Q: The target is Cytadhesion from Operophtera brumata: MTSKIELVPKEIVALIPQFKGDKRLYHQDLYQRKCDYVIERYGNPGREEQNLYVFNVLTSKLTENAAALLSEREDVVTWSALKELLIQHFGDPRRSALTLS

The starting nanobody, numbered sequentially along its chain, is: QVQLVESGGGLVQPGGSLRLSCAASGITLSLGATGWYRQAPGKQRELVARSVVEDDPAYADSVKGRFTISRDNDKSTVYLQMNSLKPEDTAVYYCNINYFSRESGTMRNSWGQGTQVTVSS

The two are predicted to dock like this:
């Protein structure tokens, strides 16, 4: 193996709040903003094993309904796909008139 | 194809302990996410414990302090140590592993067949 995984520090992992898939959009918004930060800092285009590791760090904070939803989707393997799935299922935290169902 | 084989379930008295094992032959766990879910009759499957490499595990509130998830990457095995068992812990317990499949080039989400845990009063 020629690649070395850059671990996300425990202090940074702790800043990602748990998200259980409740209907309170501010919990989802906080989760998504922290995940955006972590993926930008620790993701690495072109390094698939690093990206899998970081993705799994983000998903480790999903519990209850959110974890169950993800567990049914083999095709969701990136943060951008997960973020879209969460918005589609639990709603858009920063709602706009253009996203009315 | 990855085969997940759970073991260690059974009948136990309240206050007892069980250790569940999940053998994940054919994959490397080091980068994967591992978890345990449970489902009681007539209820939705719920997360019990989940962990990622070297991060602190997440637990359902109802099992915190009583259950411990762990893994042995060299044996491709995931464990759930269950202590201070209560009748409400009665359920079928399922192992779940998310891993990158180099064969398919995709992330895979594999489930075991389940092992029954019964805590009888």
């Amino acid at each position: 193996m020629t690649s070395k995984i850059e671990l996300v520090p425990k202090e940074i992992v702790a800043l990602i709040p748990q998200f259980k898939g409740d209907k309170r959009l501010y919990h989802q918004d906080l989760y998504q903003r922290k995940c955006d930060y972590v993926i930008e800092r620790y993701g690495n285009p072109g390094r698939e094993e690093q990206n899998l590791y970081v993705f799994n760090v983000l998903t480790s904070k999903l519990t209850e309904n959110a974890a169950a939803l993800l567990s049914e989707r083999e095709d969701v393997v990136t943060w951008s796909a997960l973020k879209e799935l969460l918005i589609q299922h639990f709603g858009d935290p920063r709602r706009s008139a253009l996203t009315l169902s | 194809q990855v085969q997940l084989v759970e073991s260690g379930g059974g009948l136990v008295q309240p206050g007892g302990s069980l250790r569940l094992s999940c053998a994940a032959s054919g994959i490397t766990l080091s980068l994967g996410a591992t978890g345990w879910y449970r489902q009681a009759p007539g209820k939705q499957r719920e997360l019990v414990a989940r962990s990622v490499v070297e991060d602190d595990p997440a637990y359902a509130d109802s099992v915190k302090g009583r259950f411990t998830i762990s893994r042995d990457n060299d044996k491709s095995t995931v464990y759930l140590q269950m202590n201070s068992l209560k009748p409400e812990d009665t359920a079928v317990y399922y192992c779940n592993i998310n891993y990158f499949s180099r064969e398919s080039g995709t992330m895979r989400n594999s489930w075991g067949q389940g092992t029954q845990v019964t805590v009888s009063s």

A: Every structure here is modeled, so each effect on binding is a prediction rather than a measurement.

Q: Should D55M, in the binder's CDR2, bind worse than the starting design?

A: No, it is predicted to bind better. The start has no reliable pose, whereas M55 settles against target V13, V57 and S60. That largely nonpolar patch probably suits methionine better than a charged aspartate. This design becomes the baseline.

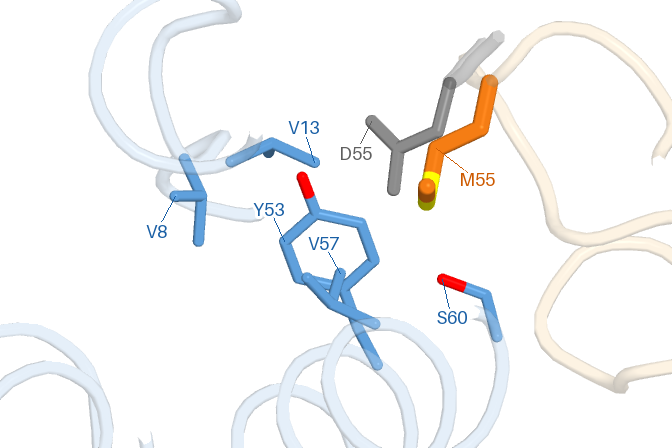
D55M near target V13, V57 and S60, with the old side chain gray, the new one orange and target residues blue. The close-ups each come from a single predicted structure, whose polar contacts are dashed; the discussion ignores those that don't recur across predictions.

Q: How would you classify the effect of G32S+D56Y+Y99Q on affinity?

A: Affinity-reducing, by prediction. In the baseline, binder G32 grazes target L52 and N56, D56 grazes target K10, and Y99 grazes target L52. Afterward there is no dependable pose, and no single change can be blamed.

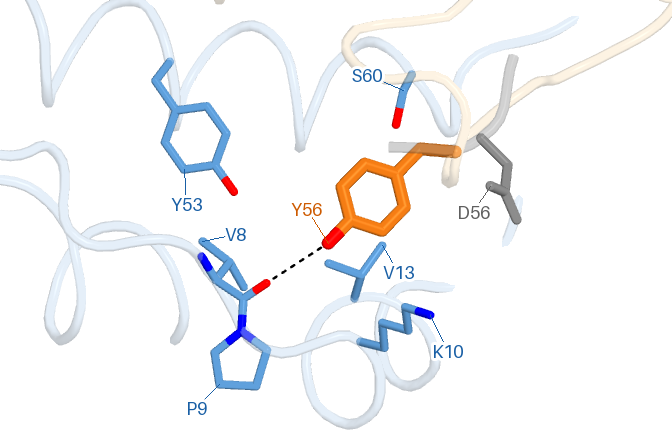
D56Y near target K10, V13 and Y53.

Q: Does S30R retain, exceed or fall short of the baseline's binding?

A: It is expected to retain it. In CDR1, S30 has no consistent contact, while R30 rests against target T2. That contact near the chain's end apparently adds little, and the baseline stays.

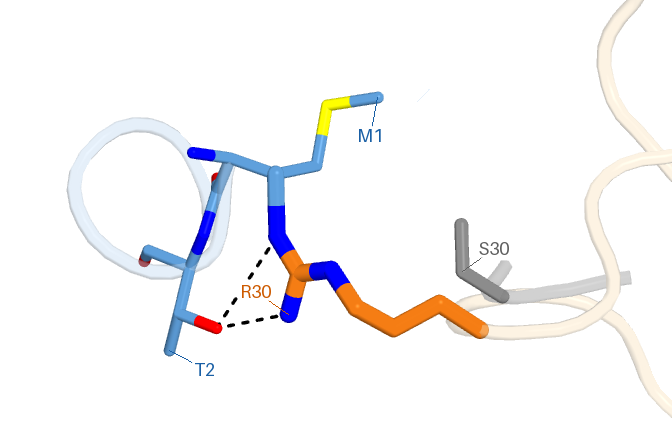
S30R near target M1 and T2.

Q: Is Y99K going to bind worse?

A: Yes, worse in the prediction. This CDR3 tyrosine only brushes target L52, yet with lysine the pose becomes uncertain. The ring may support the loop's shape, since so light a contact hardly explains the loss.

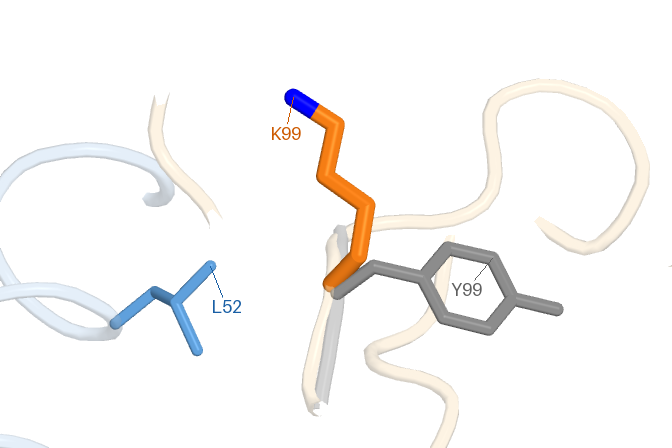
Y99K near target L52.

Q: Should we expect weaker binding from F100G?

A: Yes, weaker than the baseline. F100, in CDR3, lies against target E48, and glycine leaves no convincing pose. Removing the side chain probably costs packing and loosens the loop.

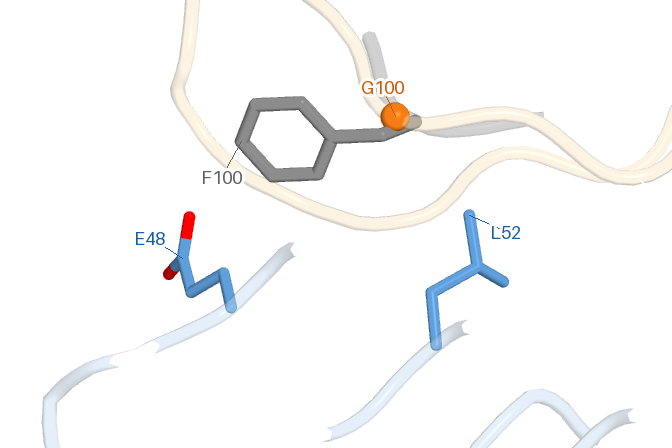
F100G near target E48 and L52.

Q: Is F100L+N109R affinity-enhancing, affinity-reducing or neutral?

A: Affinity-enhancing, as modeled. L100 keeps target E48 and adds E49. Also in CDR3, N109 rests on target E74, while R109 additionally packs against L70 and hydrogen-bonds to the backbone of R73 and V76. Binder W111 gains a hydrogen bond to E74. Arginine's reach and multiple donors plausibly suit that backbone, but the changes share the credit and both enter the baseline.

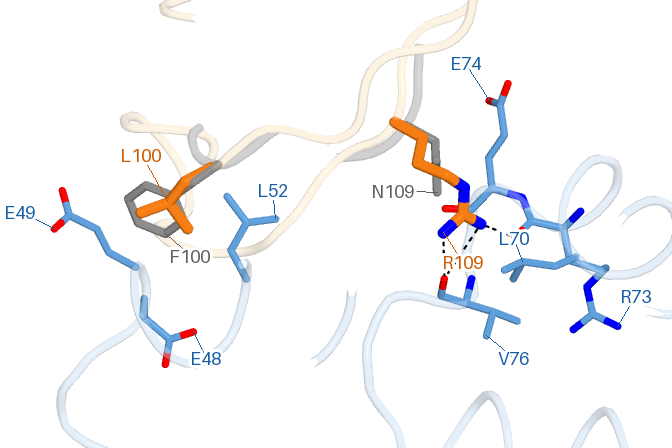
F100L+N109R near target E48, E49, L70, R73, E74 and V76.

Q: Where does S30R+M107I stand against the baseline?

A: Its predicted binding exceeds it. R30 skims target S3, where serine has no stable contact. In CDR3, I107 keeps methionine's contacts with target L52 and V77 and trades F55 for N51. The stiffer, branched side chain may fit this greasy patch well. S30R alone is neutral on the earlier baseline, which hints at M107I without isolating it. Both carry forward.

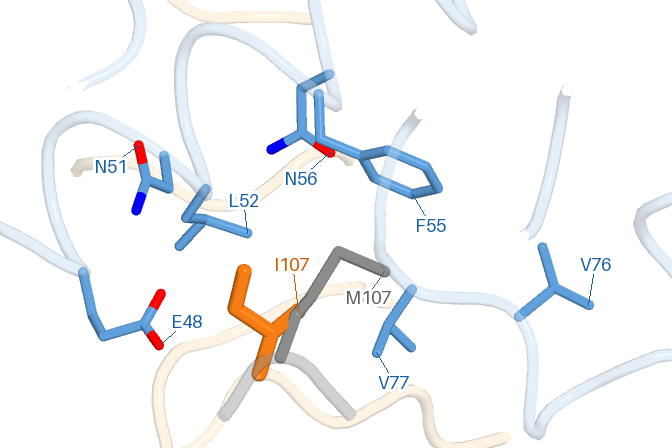
M107I near target N51, L52, F55 and V77.

Q: Will Y99L bind worse?

A: Yes, it is computed to. Leucine brushes target L52 just as tyrosine does, but binder I107 loses target N51. Together with the lysine result, this suggests that tyrosine helps position CDR3 in a way that hydrophobicity alone cannot.

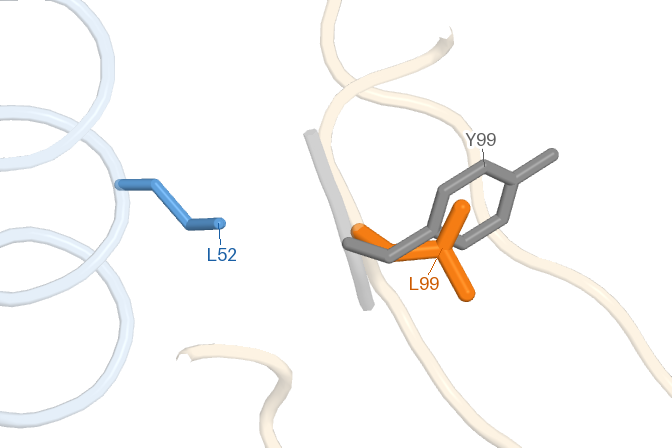
Y99L near target L52.

Q: Would M55S weaken binding relative to the baseline?

A: Yes, according to the prediction. M55 sits against target V57 and S60, while serine holds no lasting contact. Like the original aspartate, it is probably too short and polar for this patch.

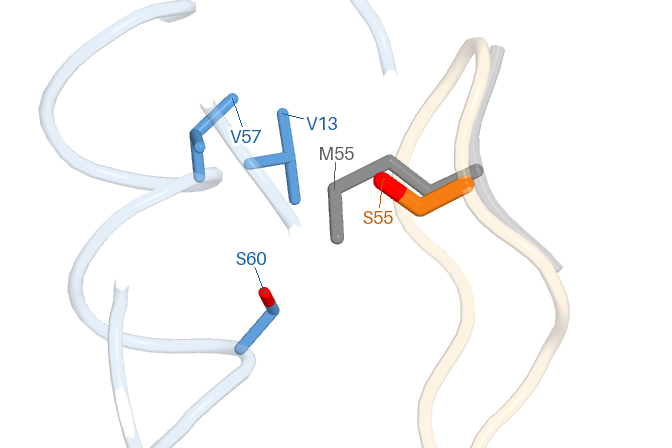
M55S near target V13, V57 and S60.

Q: Which way does L100R+R109K move affinity, if at all?

A: The prediction is a reduction. R100 keeps target E48 but loses E49, despite their complementary charges. K109 preserves the backbone hydrogen bonds to target L70, R73 and V76 and the packing on V77, but no longer packs against L70. Elsewhere, binder R50 loses its bond to target L62's backbone, I107 loses target N51, and W111 stops packing against target E74. The interface seems to loosen broadly, and either change could be responsible.

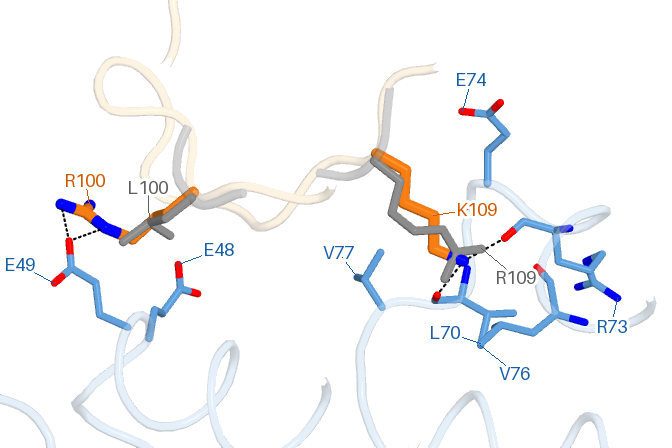
L100R+R109K near target E48, E49, L70, R73 and V76.

Q: Does A58D match, beat or trail the baseline?

A: It is predicted to beat it. In CDR2, A58 has no regular contact, while aspartate lightly meets target Q18, S60 and T63. Binder R109 loses its backbone bond to target V76. The polar surroundings may suit aspartate, though these faint contacts do not fully explain the gain. A58D joins the baseline.

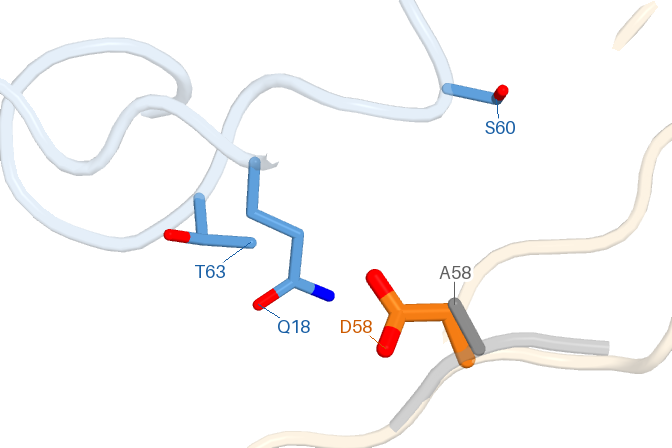
A58D near target Q18, S60 and T63.

Q: Is A33L going to bind worse?

A: Yes, worse as modeled. Both alanine and leucine at this CDR1 position lie against target N56, and binder framework residue L47 loses target A67. In this setting, the extra bulk may shift the binder without earning a new contact.

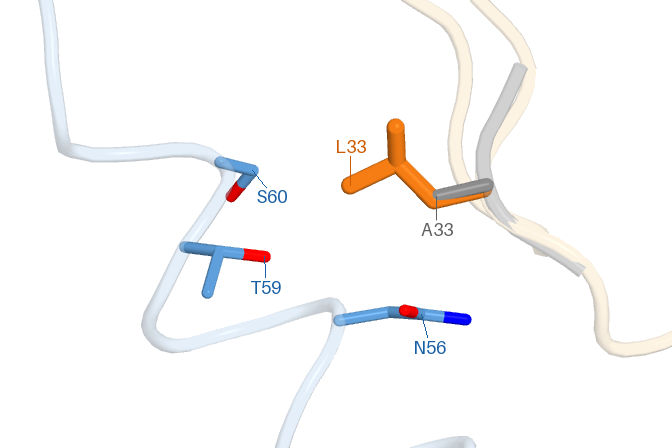
A33L near target N56, T59 and S60.

Q: Should L31Y+A33L+E54G bind less well than the baseline?

A: Yes, that is the prediction. In CDR1, Y31 repeats leucine's packing on target I5 and E49 and its backbone hydrogen bond to N56, while L33, like alanine, meets N56. In CDR2, glycine gives up E54's packing on target L7. That loss may matter, but A33L is already unfavorable alone.

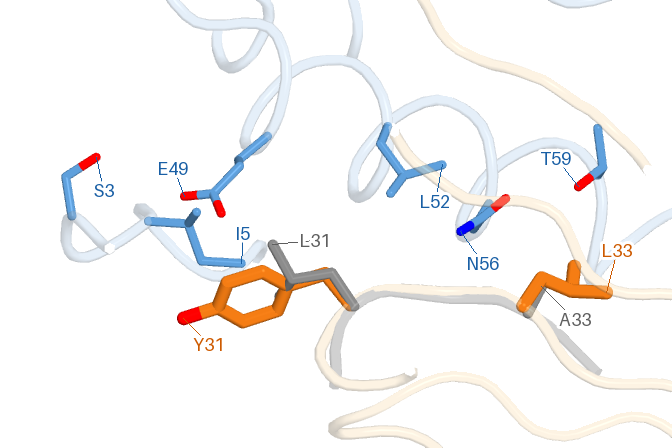
L31Y+A33L near target I5, E49 and N56.

Q: How would you classify V52L?

A: Affinity-reducing, in the model. In CDR2, valine contacts target N56, and leucine adds V57. However, binder M55 loses V57 and binder L47 loses target A67. Here the larger side chain seems to take over a neighbor's contact at a cost elsewhere.

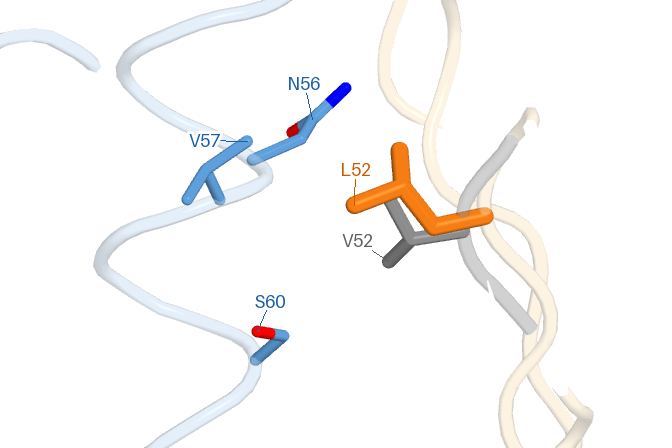
V52L near target N56, V57 and S60.

Q: Does E54G+G105K retain, exceed or fall short of the baseline's binding?

A: It is expected to fall short. Position 54 exchanges packing on target L7 for a glancing contact with K10. In CDR3, K105 only skims target E48, as glycine does. Lost packing is again a plausible cause, though E54G is never tested alone.

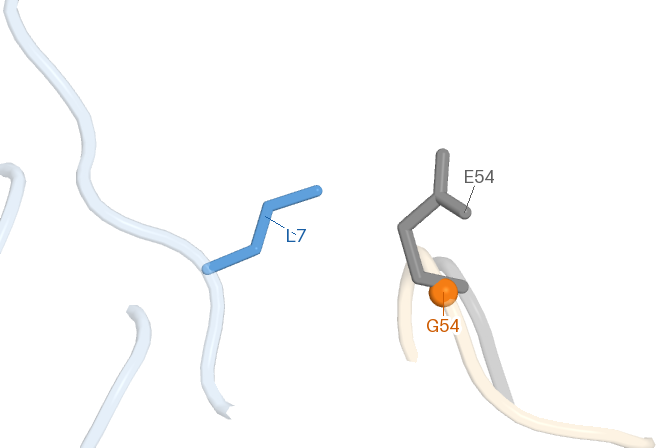
E54G near target L7.

Q: Will A33L+V52L+G105K bind worse?

A: No, it is predicted to bind better. Beyond target N56, L33 now reaches T59 and S60, and binder L52 reaches target Y53 and V57. K105 goes from skimming target E48 to packing against it, a good charge match. Binder I107 regains target F55 but loses N51, and M55 loses target V57 and S60. Each leucine is unfavorable alone, so the combination may allow a shifted fit that accommodates both, though no one change can be credited. All three are kept.

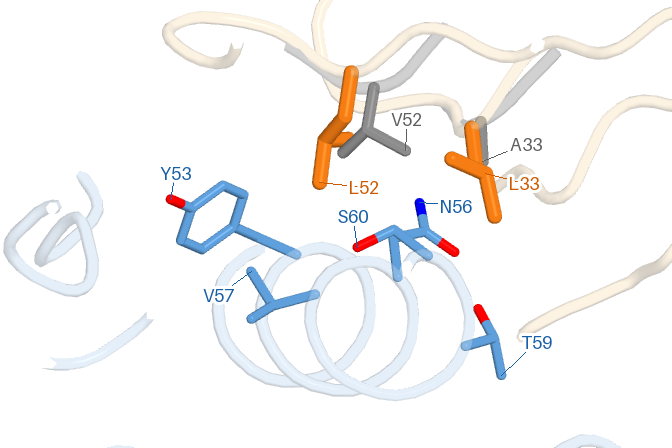
A33L+V52L near target Y53, N56, V57, T59 and S60.

Q: Which design is best overall?

A: That last one, S30R+A33L+V52L+D55M+A58D+F100L+G105K+M107I+N109R, which has a confidently modeled interface and is predicted to bind far better than the start: QVQLVESGGGLVQPGGSLRLSCAASGITLRLGLTGWYRQAPGKQRELVARSLVEMDPDYADSVKGRFTISRDNDKSTVYLQMNSLKPEDTAVYYCNINYLSRESKTIRRSWGQGTQVTVSS

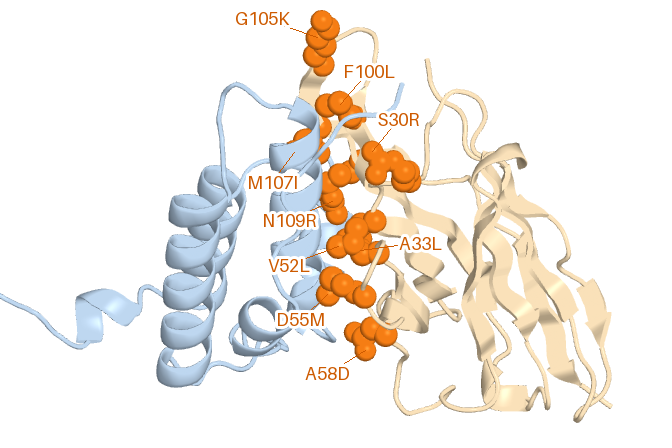
The final complex, with the target pale blue, the binder pale orange and side chains that differ from the start as orange spheres.

Q: What does this target want from a binder?

A: The predictions favor nonpolar side chains along the target helix around N56: binder L33 and L52 flanking that residue, I107 against target L52, F55 and V77, and L100 against target E48 and E49. Nearby, binder M55 covers target V13, L31 covers target I5, and E54 rests on target L7.

They also favor well-placed polar groups. Binder N98 and the backbone of L31 hydrogen-bond to target N56. Binder R50 bonds to the target backbone at T59, S60 and L62, and R109 does so at L70 and R73. Binder K105 meets target E48, and aspartate is preferred over alanine at binder position 58. From the framework, Y37, Q44, L47 and W111 cover target A67, A68, S71 and E74.

The predictions argue against short polar residues at binder position 55, glycine at 100 and possibly 54, and replacing Y99 despite its light contact. Leucines at 33 and 52 are disfavored singly, and favored only together and alongside K105.